# A minibinder against a fibronectin-binding protein

Our target was a fibronectin-binding protein from Breoghania sp. L-A4, or possibly one domain of it.

Target sequence: MAAALAVALLPAAASGTLPGAPAGAAMAIPGTPATTAGGLVLAARDIRWLEGEYSVDGRNPNGTPYRGRVFITVRGDDVYFRWEIGRDVYRGEGGFVGNVLVIDWGQADPVTYVVNTDGTLNGTWSKGLASERLIPR

The 83-residue starting binder: MKKLSEEEFLKKLKEIEEEFAKEFEEKGVNAMFQIGVDEEKNILIGVIWMKKGKRRKAVALDQTSSPEDWEKAKEEIKKYIEQ

Computed backbone of the complex, before any changes:
């Protein structure tokens, strides 16, 4: 169990945990009350720059490629995704935990993104066996 | 301030997984440890995704996380489990 799911196919790692930011930062999800601490601005960073259309260039868990687009909408600290991959439409919702964007799309595993300085996002899903790059349009 | 090596980072994440494994099982928490890479900084990032019913929470750590960050992560996991 110690090296459980030591997935050598992950982007360099078999398993692991992240916080970049203070651990336990709640992911803001639609329909879930956002927590405020007595009027403090807990999400001081402005993430509206994330909004827009992105090209999706991805790789499925079995290694086959996929392409599409995703529309990202921001409401305060809440982030909403609408993927269009071929004829399929997927929806996701989430937010930042520190510098990492975590999106719940209704499956067992979320999609996790790192934002690059050029505005692209590098995402992983399916326990790291799958990936996608989001390129701003 | 000091960056952990990839080996040290993965070991610390595994220790967290082992520390909470029984509680996750006993409390019916579906926990997932996912590794990502920050290519610009050339560091690993780990996300602990926890879900029970409609409750969900993510905790994130990376190779530059401070000892305080690691302790806060464990405290947040405990809080989630005990809800």
């Amino acid at each position: 169990m110690a090296a459980a799911l030591a997935v050598a196919l992950l982007p360099a790692a078999a398993s692991g945990t992240l916080p970049g930011a203070p651990a336990g930062a709640a992911m803001a999800i639609p329909g879930t009350p956002a927590t405020t601490a007595g009027g403090l601005v807990l999400a001081a960073r402005d993430i509206r720059w994330l909004e827009g259309e992105y090209s999706v260039d991805g790789r499925n868990p079995n290694g086959t490629p996929y392409r599409g687009r995703v529309f990202i909408t921001v409401r305060g600290d809440d982030v909403y995704f609408r993927w269009e991959i071929g004829r399929d439409v997927y929806r996701g919702e989430g937010g930042f935990v520190g510098n990492v964007l975590v999106i719940d799309w209704g499956q067992a595993d979320p999609v996790t993104y790192v934002v690059n300085t050029d505005g692209t996002l590098n995402g992983t899903w399916s326990k790291g066996l799958a990936s996608e790059r989001l390129i701003p349009r | 301030m000091k960056k952990l090596s990839e080996e040290e980072f993965l070991k610390k994440l595994k220790e967290i997984e082992e520390e909470f494994a029984k509680e996750f099982e006993e409390k019916g928490v579906n926990a997932m440890f996912q590794i990502g890479v920050d290519e610009e900084k050339n560091i690993l990032i780990g996300v602990i995704w926890m879900k029970k019913g409609k409750r969900r929470k993510a905790v994130a750590l990376d190779q530059t996380s401070s000892p305080e960050d690691w302790e806060k992560a464990k405290e947040e996991i405990k809080k989630y489990i005990e809800q």

Every structure and effect you will meet here came from computation, with nothing measured.

The site was a face of the target's strands and their adjoining loops. It offered hydrophobic Val97, Val100, Val102 and Val114, the hydroxyls of Thr112 and Thr124, and acidic Asp104. The binder met it with three strands and a loop. Each round edited the best design so far, which I'll call the parent sequence.

## The first helix and the strands

We began with p.Glu18Phe, which had a neutral predicted influence on binding. Position 18, in the binder's first helix, made no lasting target contact as glutamate or phenylalanine. The pose shifted, bringing binder Gln34 against target Lys127 and binder Val47 against target Thr112, but the parent sequence stayed.

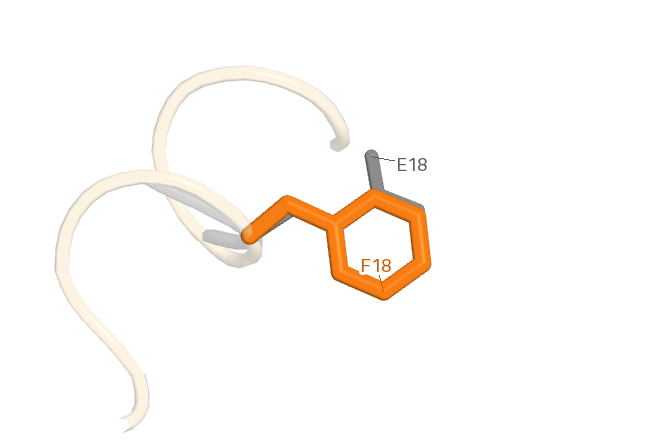
Position 18 for p.Glu18Phe, with the old binder overlaid on the new pose, the old side chain gray and the new one orange; target residues, blue in these close-ups, are too distant to appear. Dashes in these pictures mark polar contacts in a single prediction; only those that persist from model to model count as bonds in the text.

Once p.Leu61Tyr was in the sequence, predicted affinity was lower. Leucine, on the third strand, had only grazed target Pro19 and Gly20. Tyrosine found no steady partner, and the binder settled in a different pose. Losing such faint contacts hardly explains the drop. The edit was set aside.

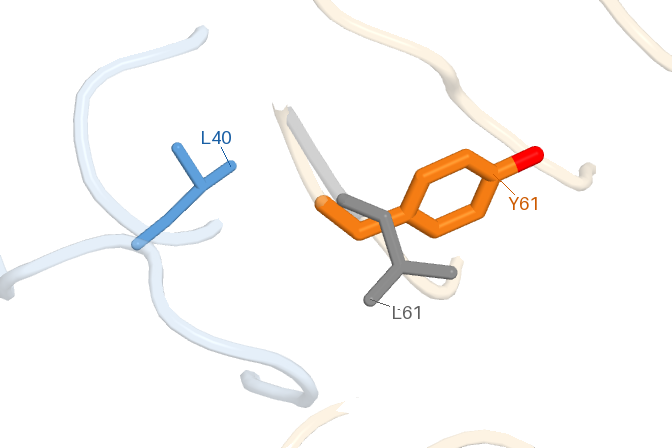
The p.Leu61Tyr edit near target Leu40, with the old binder overlaid on the new pose.

With p.Gly36Gln in place, the target was predicted to be engaged far better than by the parent sequence. Glycine, on the first strand, had made no steady contact. In a new pose, glutamine hydrogen-bonded to target Thr112 and Thr124, including the Thr112 backbone, and rested against Val114.

Why would that suit this spot? A glutamine amide both donates and accepts hydrogen bonds, as threonine hydroxyls do, and its methylenes can lie against a valine. It probably filled space that glycine had left empty. This became the parent sequence.

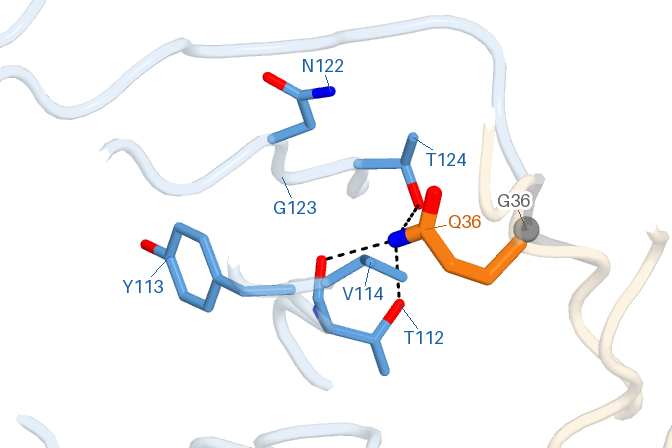
The p.Gly36Gln edit among target Thr112, Val114 and Thr124, with the old binder overlaid on the new pose.

Swapping in p.Asp38Glu + p.Val59Thr + p.Leu61Met left a much weaker predicted binder. On the first strand, Asp38 had leaned on target Val114, and the longer glutamate lost that contact. On the third, Val59 had packed against target Val7, whereas the more polar threonine only brushed Val97. Methionine skimmed target Leu40, where Leu61 had no steady partner. The pose changed too, so we couldn't single out a cause. None was kept.

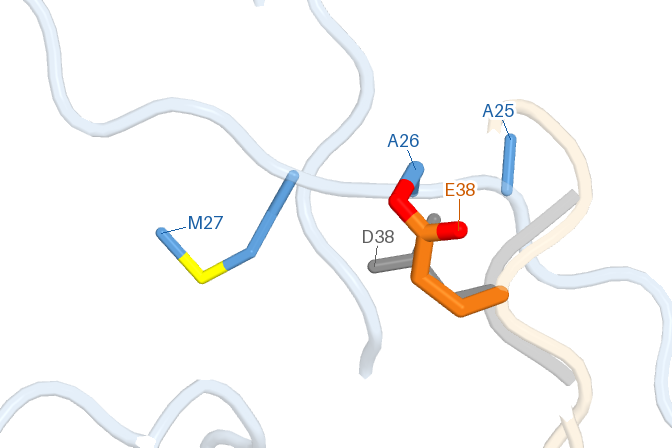
The p.Asp38Glu edit near target Ala25, Ala26 and Met27, with the old binder overlaid on the new pose.

## The loop and the third strand

Next, p.Glu40Tyr, in the loop after the first strand, strongly disfavored binding in the model. Glutamate had lain against target Asn116 and Thr117, hydrogen-bonding to both the side chain and backbone of Thr117. Tyrosine merely rested on Thr117, while the shifted pose brought binder Val47 onto target Val100.

You might have expected a benefit from removing an acid that had started near target Asp118. Apparently the hydrogen bonds mattered more, and Glu40 stayed.

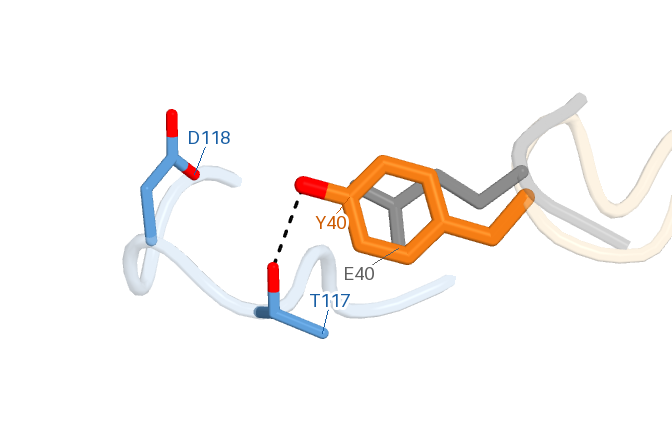
The p.Glu40Tyr edit beside target Thr117 and Asp118, with the old binder overlaid on the new pose.

Once p.Leu61Ile was introduced, expected affinity was essentially unchanged. Neither isomer held a steady target contact, although the pose differed. Position 61 seemed to tolerate this conservative exchange, and the parent sequence kept leucine.

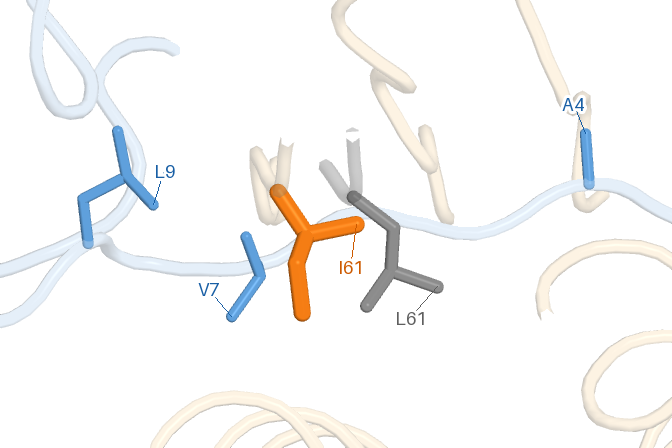
The p.Leu61Ile edit near target Ala4, Val7 and Leu9.

With p.Arg56Gln + p.Asp62Glu + p.Ser65Ile, modelled engagement was worse than with the parent sequence. Arg56, on the third strand, had formed salt bridges with target Glu93 and Asp104. Neutral glutamine instead met target Leu10, Pro11 and Ala12, with hydrogen bonds to their stretch of backbone. Further along, Glu62 made a backbone hydrogen bond with target Ala4, which aspartate had only grazed, and loop residue Ile65 packed there too, where serine had been idle.

Elsewhere, binder Asn30, Val47 and Lys51 found new contacts, but Trp49 and Ala58 left target Val102, and Val47 left Thr112. Plausibly the gains could not repay the lost charge pairing and packing. The set was dropped.

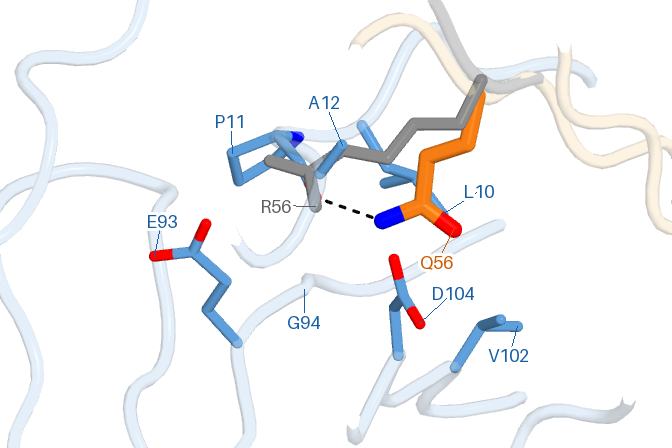
The p.Arg56Gln edit with target Leu10 to Ala12, Glu93 and Asp104, the old binder overlaid on the new pose.

Swapping in p.Ala58Val made the binder much weaker by prediction. Alanine, on the third strand, had sat against target Val102. Valine touched both Val102 and Val97, but in a different pose. So an extra hydrophobic contact is no guarantee of improvement. My inference is that alanine's methyl already fitted, and the branched side chain disturbed how the strands met. Alanine was retained.

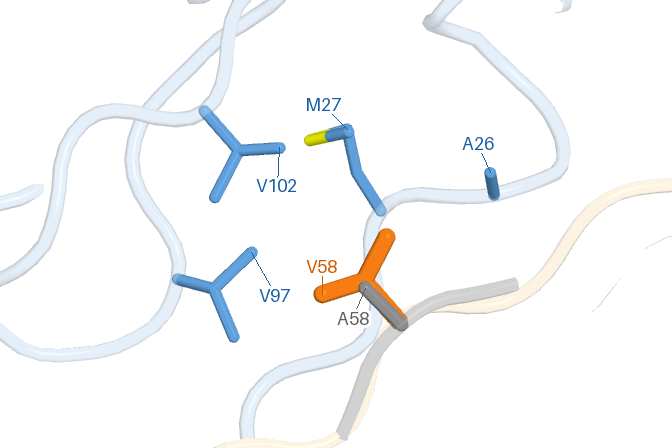
The p.Ala58Val edit with target Val97 and Val102, the old binder overlaid on the new pose.

## Across the sheet and the second helix

The combination p.Met32Phe + p.Ile43Thr + p.Ala58Leu heavily disfavored predicted binding. Before, Met32 on the first strand had lain against target Asp109 and Lys127, Ile43 on the second had no steady partner, and Ala58 had met Val102. Afterwards, the binder could not be placed reliably, so there were no new contacts to read. Extra bulk at 58 would fit the previous round, but either companion edit might have contributed. All were discarded.

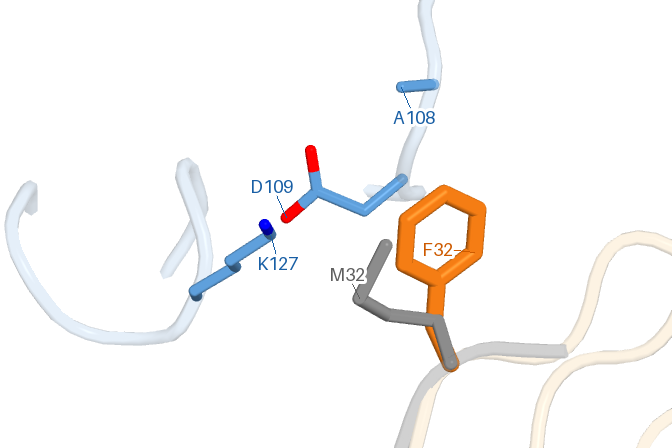
The p.Met32Phe edit near target Ala108, Asp109 and Lys127, with the variant overlaid on the earlier pose.

Once p.Tyr80Phe was in the sequence, computed affinity stayed about level. This removed a hydroxyl from the binder's second helix, where neither ring made steady contact with the target. The pose differed, for no reason the contacts could reveal, and the parent sequence stood.

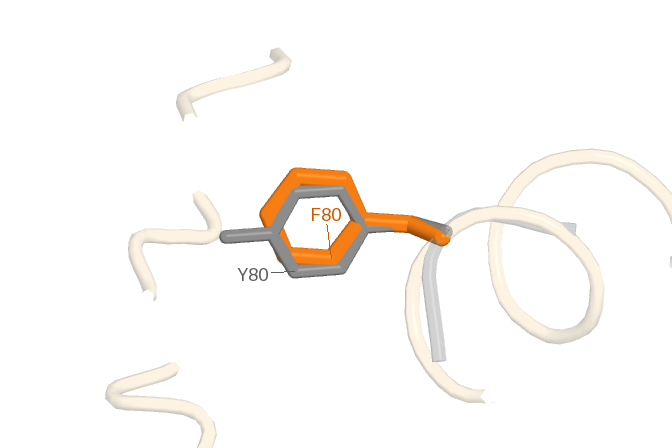
The p.Tyr80Phe edit, with the old binder overlaid on the new pose and no target residue close enough to draw.

With p.Ile45Met + p.Arg56Gly + p.Ala58Trp in place, the target was expected to be engaged far less well. Ile45, on the second strand, had covered target Val100, Arg56 had paired with Glu93 and Asp104, and Ala58 had touched Val102. No trustworthy pose emerged for the variant. Removing the positive charge and putting a large indole in a methyl's place were both plausible liabilities, though we couldn't separate them from the methionine. Nothing was carried forward.

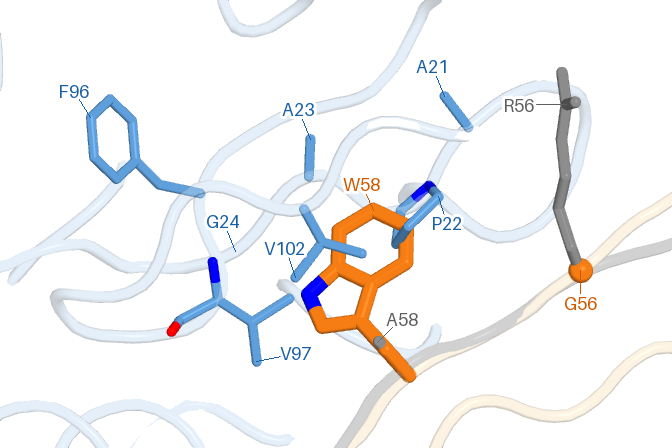
The p.Ala58Trp and p.Arg56Gly edits near target Phe96, Val97 and Val102, with the variant overlaid on the earlier pose.

Swapping in p.Met32Val + p.Ile35Val + p.Ala60Val gave a stronger predicted binder. On the first strand, Val32 kept methionine's contacts with target Asp109 and Lys127, and Val35 grazed Thr124 as isoleucine had. The clearest local change was on the third strand. Ala60 had only brushed target Ala4 and Val97, while Val60 packed against Val97 and Val100, a natural hydrophobic match.

As the pose shifted, binder Asn30 hydrogen-bonded to the backbone of target Ala108. Binder Gln34 gained packing on Thr124 and a bond to the Lys127 backbone, while Gln36 lost its bond to the Thr112 backbone. No edit was tested alone, so the credit belonged to the set, which became the parent sequence.

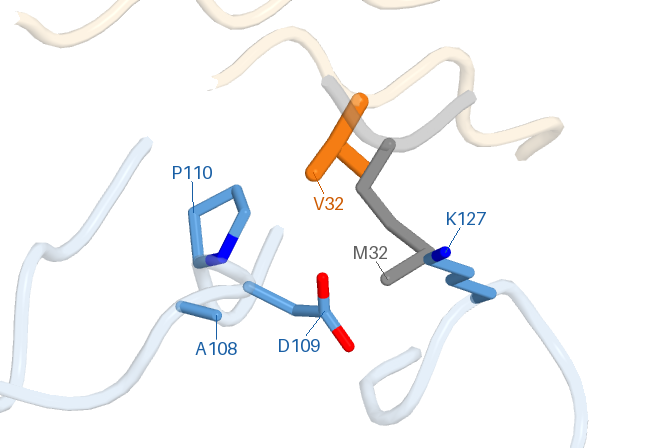
The p.Met32Val edit beside target Asp109, Pro110 and Lys127.

## Facing the target's valines and Asp104

Then p.Asn30Gln + p.Asp38Phe + p.Trp49Arg, within the binding region, strongly disfavored modelled binding. Asn30, on the first strand, had bonded to the backbone of target Ala108, and Asp38 had met Val114. Trp49, on the second strand, had spread across target Val102, Asp104 and Pro110. The variant's placement was too uncertain to interpret. Arginine might seem attractive near Asp104, but it would replace a broad ring suited to valine and proline. That remained one possible cause, and the set was dropped.

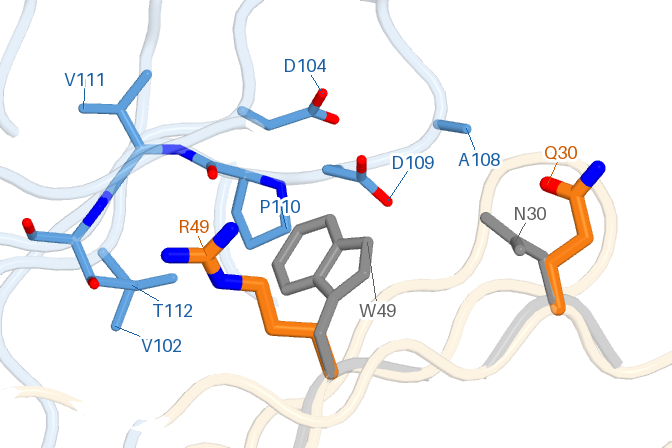
The p.Trp49Arg and p.Asn30Gln edits near target Val102, Asp104, Ala108 and Pro110, with the variant overlaid on the earlier pose.

Once p.Lys51Arg + p.Ala58Gly + p.Lys72Thr were present, predicted affinity was much lower. On the second strand, Arg51 preserved lysine's salt bridge to target Asp104 and added a hydrogen bond to the Gln107 backbone. Position 72, in the second helix, had no steady contact either way. Gly58 lost alanine's packing on target Val102, only skimming Pro30 and Val97, and in the shifted pose binder Gln36 left target Tyr113.

I suspect the missing methyl, since glycine offers no side chain and tends to destabilize strands, but it was not isolated. The parent sequence stayed.

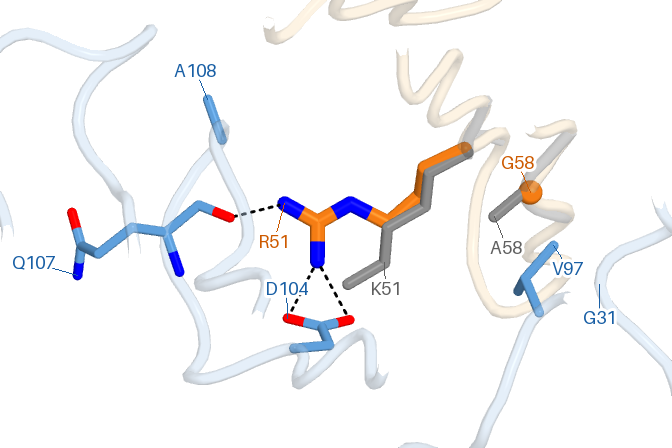
The p.Ala58Gly and p.Lys51Arg edits near target Val97, Asp104 and Gln107, with the old binder overlaid on the new pose.

With p.Val60Ile in place, the target was engaged about as well as by the parent sequence, according to the prediction. Both branched side chains packed against target Val97 and Val100. The pose shifted, and the extra carbon seemed to be accommodated without benefit, so valine remained.

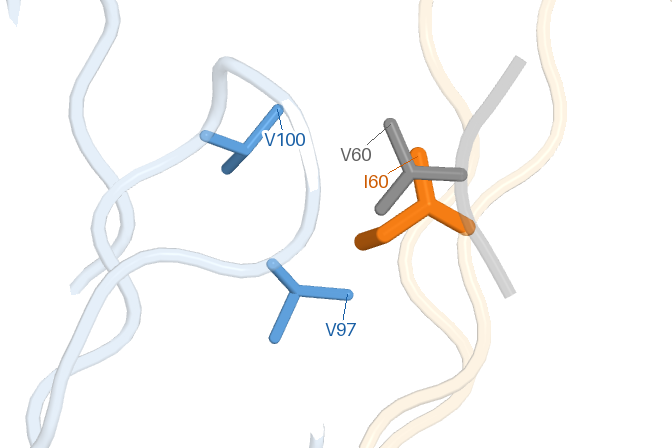
The p.Val60Ile edit against target Val97 and Val100.

Swapping in p.Asp38Gly + p.Glu40Leu + p.Trp49Phe left a weaker computed binder. Phenylalanine retained tryptophan's partners, target Val102, Asp104 and Pro110. Gly38, however, kept only a faint touch on Val114, and Leu40 lost glutamate's hold on Asn116 and Thr117. With the shift, binder Val32 reached target Pro110 and binder Glu39 reached Asn116. The lost hydrogen bonds echoed the tyrosine result at position 40 and may have contributed. These edits were not kept.

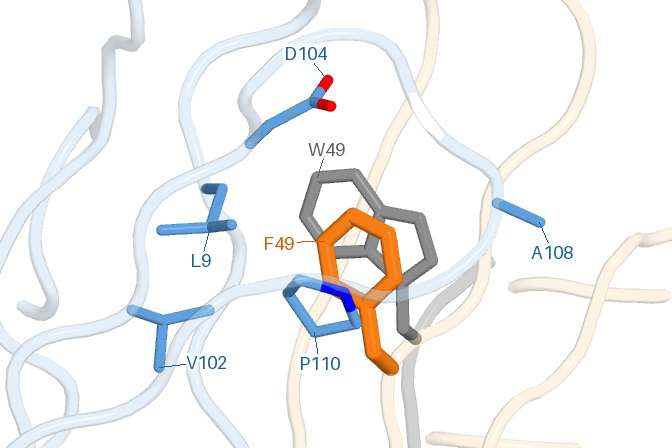
The p.Trp49Phe edit with target Val102, Asp104 and Pro110.

The set p.Asn30Val + p.Asp38Gly + p.Trp49Phe disfavored predicted binding. Valine, lacking asparagine's amide, only brushed target Ala108, and Gly38 again just grazed Val114. Phe49 kept tryptophan's partners and added target Leu10. The pose shifted, and binder Val32 and Glu39 gained the same contacts as in the previous round.

Notice that binder Glu40, though unedited, lost its packing on Asn116 and its hydrogen bonds to Thr117. Perhaps Asp38 had helped position that loop, although the other edits prevent a firm conclusion. The parent sequence stood.

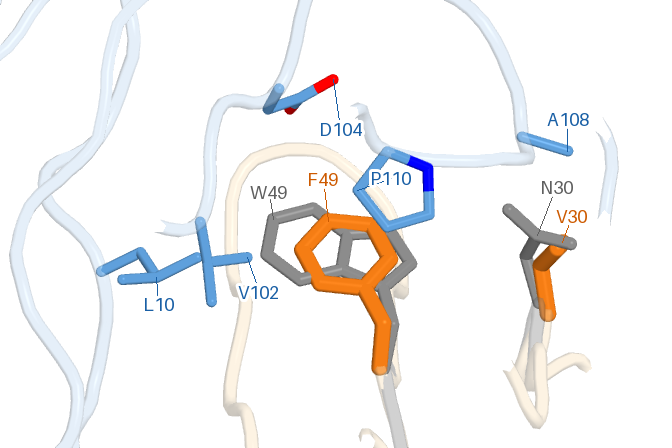
The p.Trp49Phe and p.Asn30Val edits near target Leu10, Val102, Ala108 and Pro110, with the old binder overlaid on the new pose.

## The whole interface

The best design overall carried p.Met32Val + p.Ile35Val + p.Gly36Gln + p.Ala60Val. It was predicted to bind far better than the starting binder, with a confidently modelled interface.

Final sequence: MKKLSEEEFLKKLKEIEEEFAKEFEEKGVNAVFQVQVDEEKNILIGVIWMKKGKRRKAVVLDQTSSPEDWEKAKEEIKKYIEQ

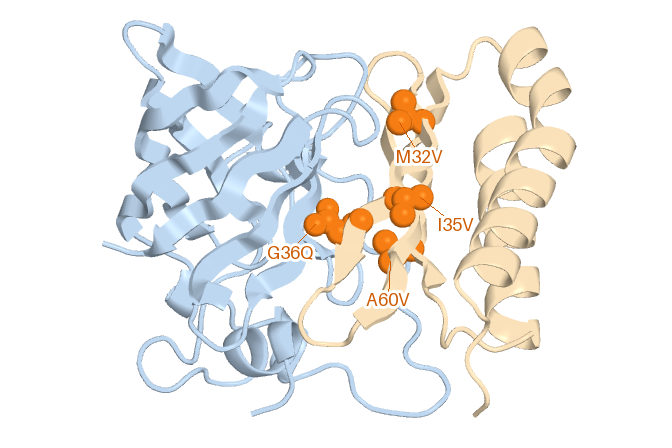
The whole final complex, with the target pale blue, the binder pale orange and the side chains that differ from the start as orange spheres.

So what did this target want? The predictions favored hydrogen-bonding side chains over its threonines: glutamine at binder position 36, alongside Gln34, facing Thr112 and Thr124, and glutamate at 40 for Thr117. Binder Asn30 reached the Ala108 backbone, while Val32 lay on Asp109 and Lys127.

Over the target's valines, they favored carefully sized hydrophobic groups: alanine at binder position 58 against Val102, and valine or isoleucine at 60 against Val97 and Val100, with Ile45 also covering Val100. Binder Trp49 spanned Val102 and Pro110, Lys51 and Arg56 answered Asp104, and Arg56 also reached Glu93. Binder Asp38 rested on Val114. The support for keeping positions 30, 38, 45, 49 and 56 came from their contacts and from combined edits, so it is less direct.

The predictions argued against resizing Ala58, replacing Glu40 with a tyrosine or leucine, putting tyrosine at 61, or giving up Arg56's charge. The helix edits tested alone, away from the target, offered no predicted gain.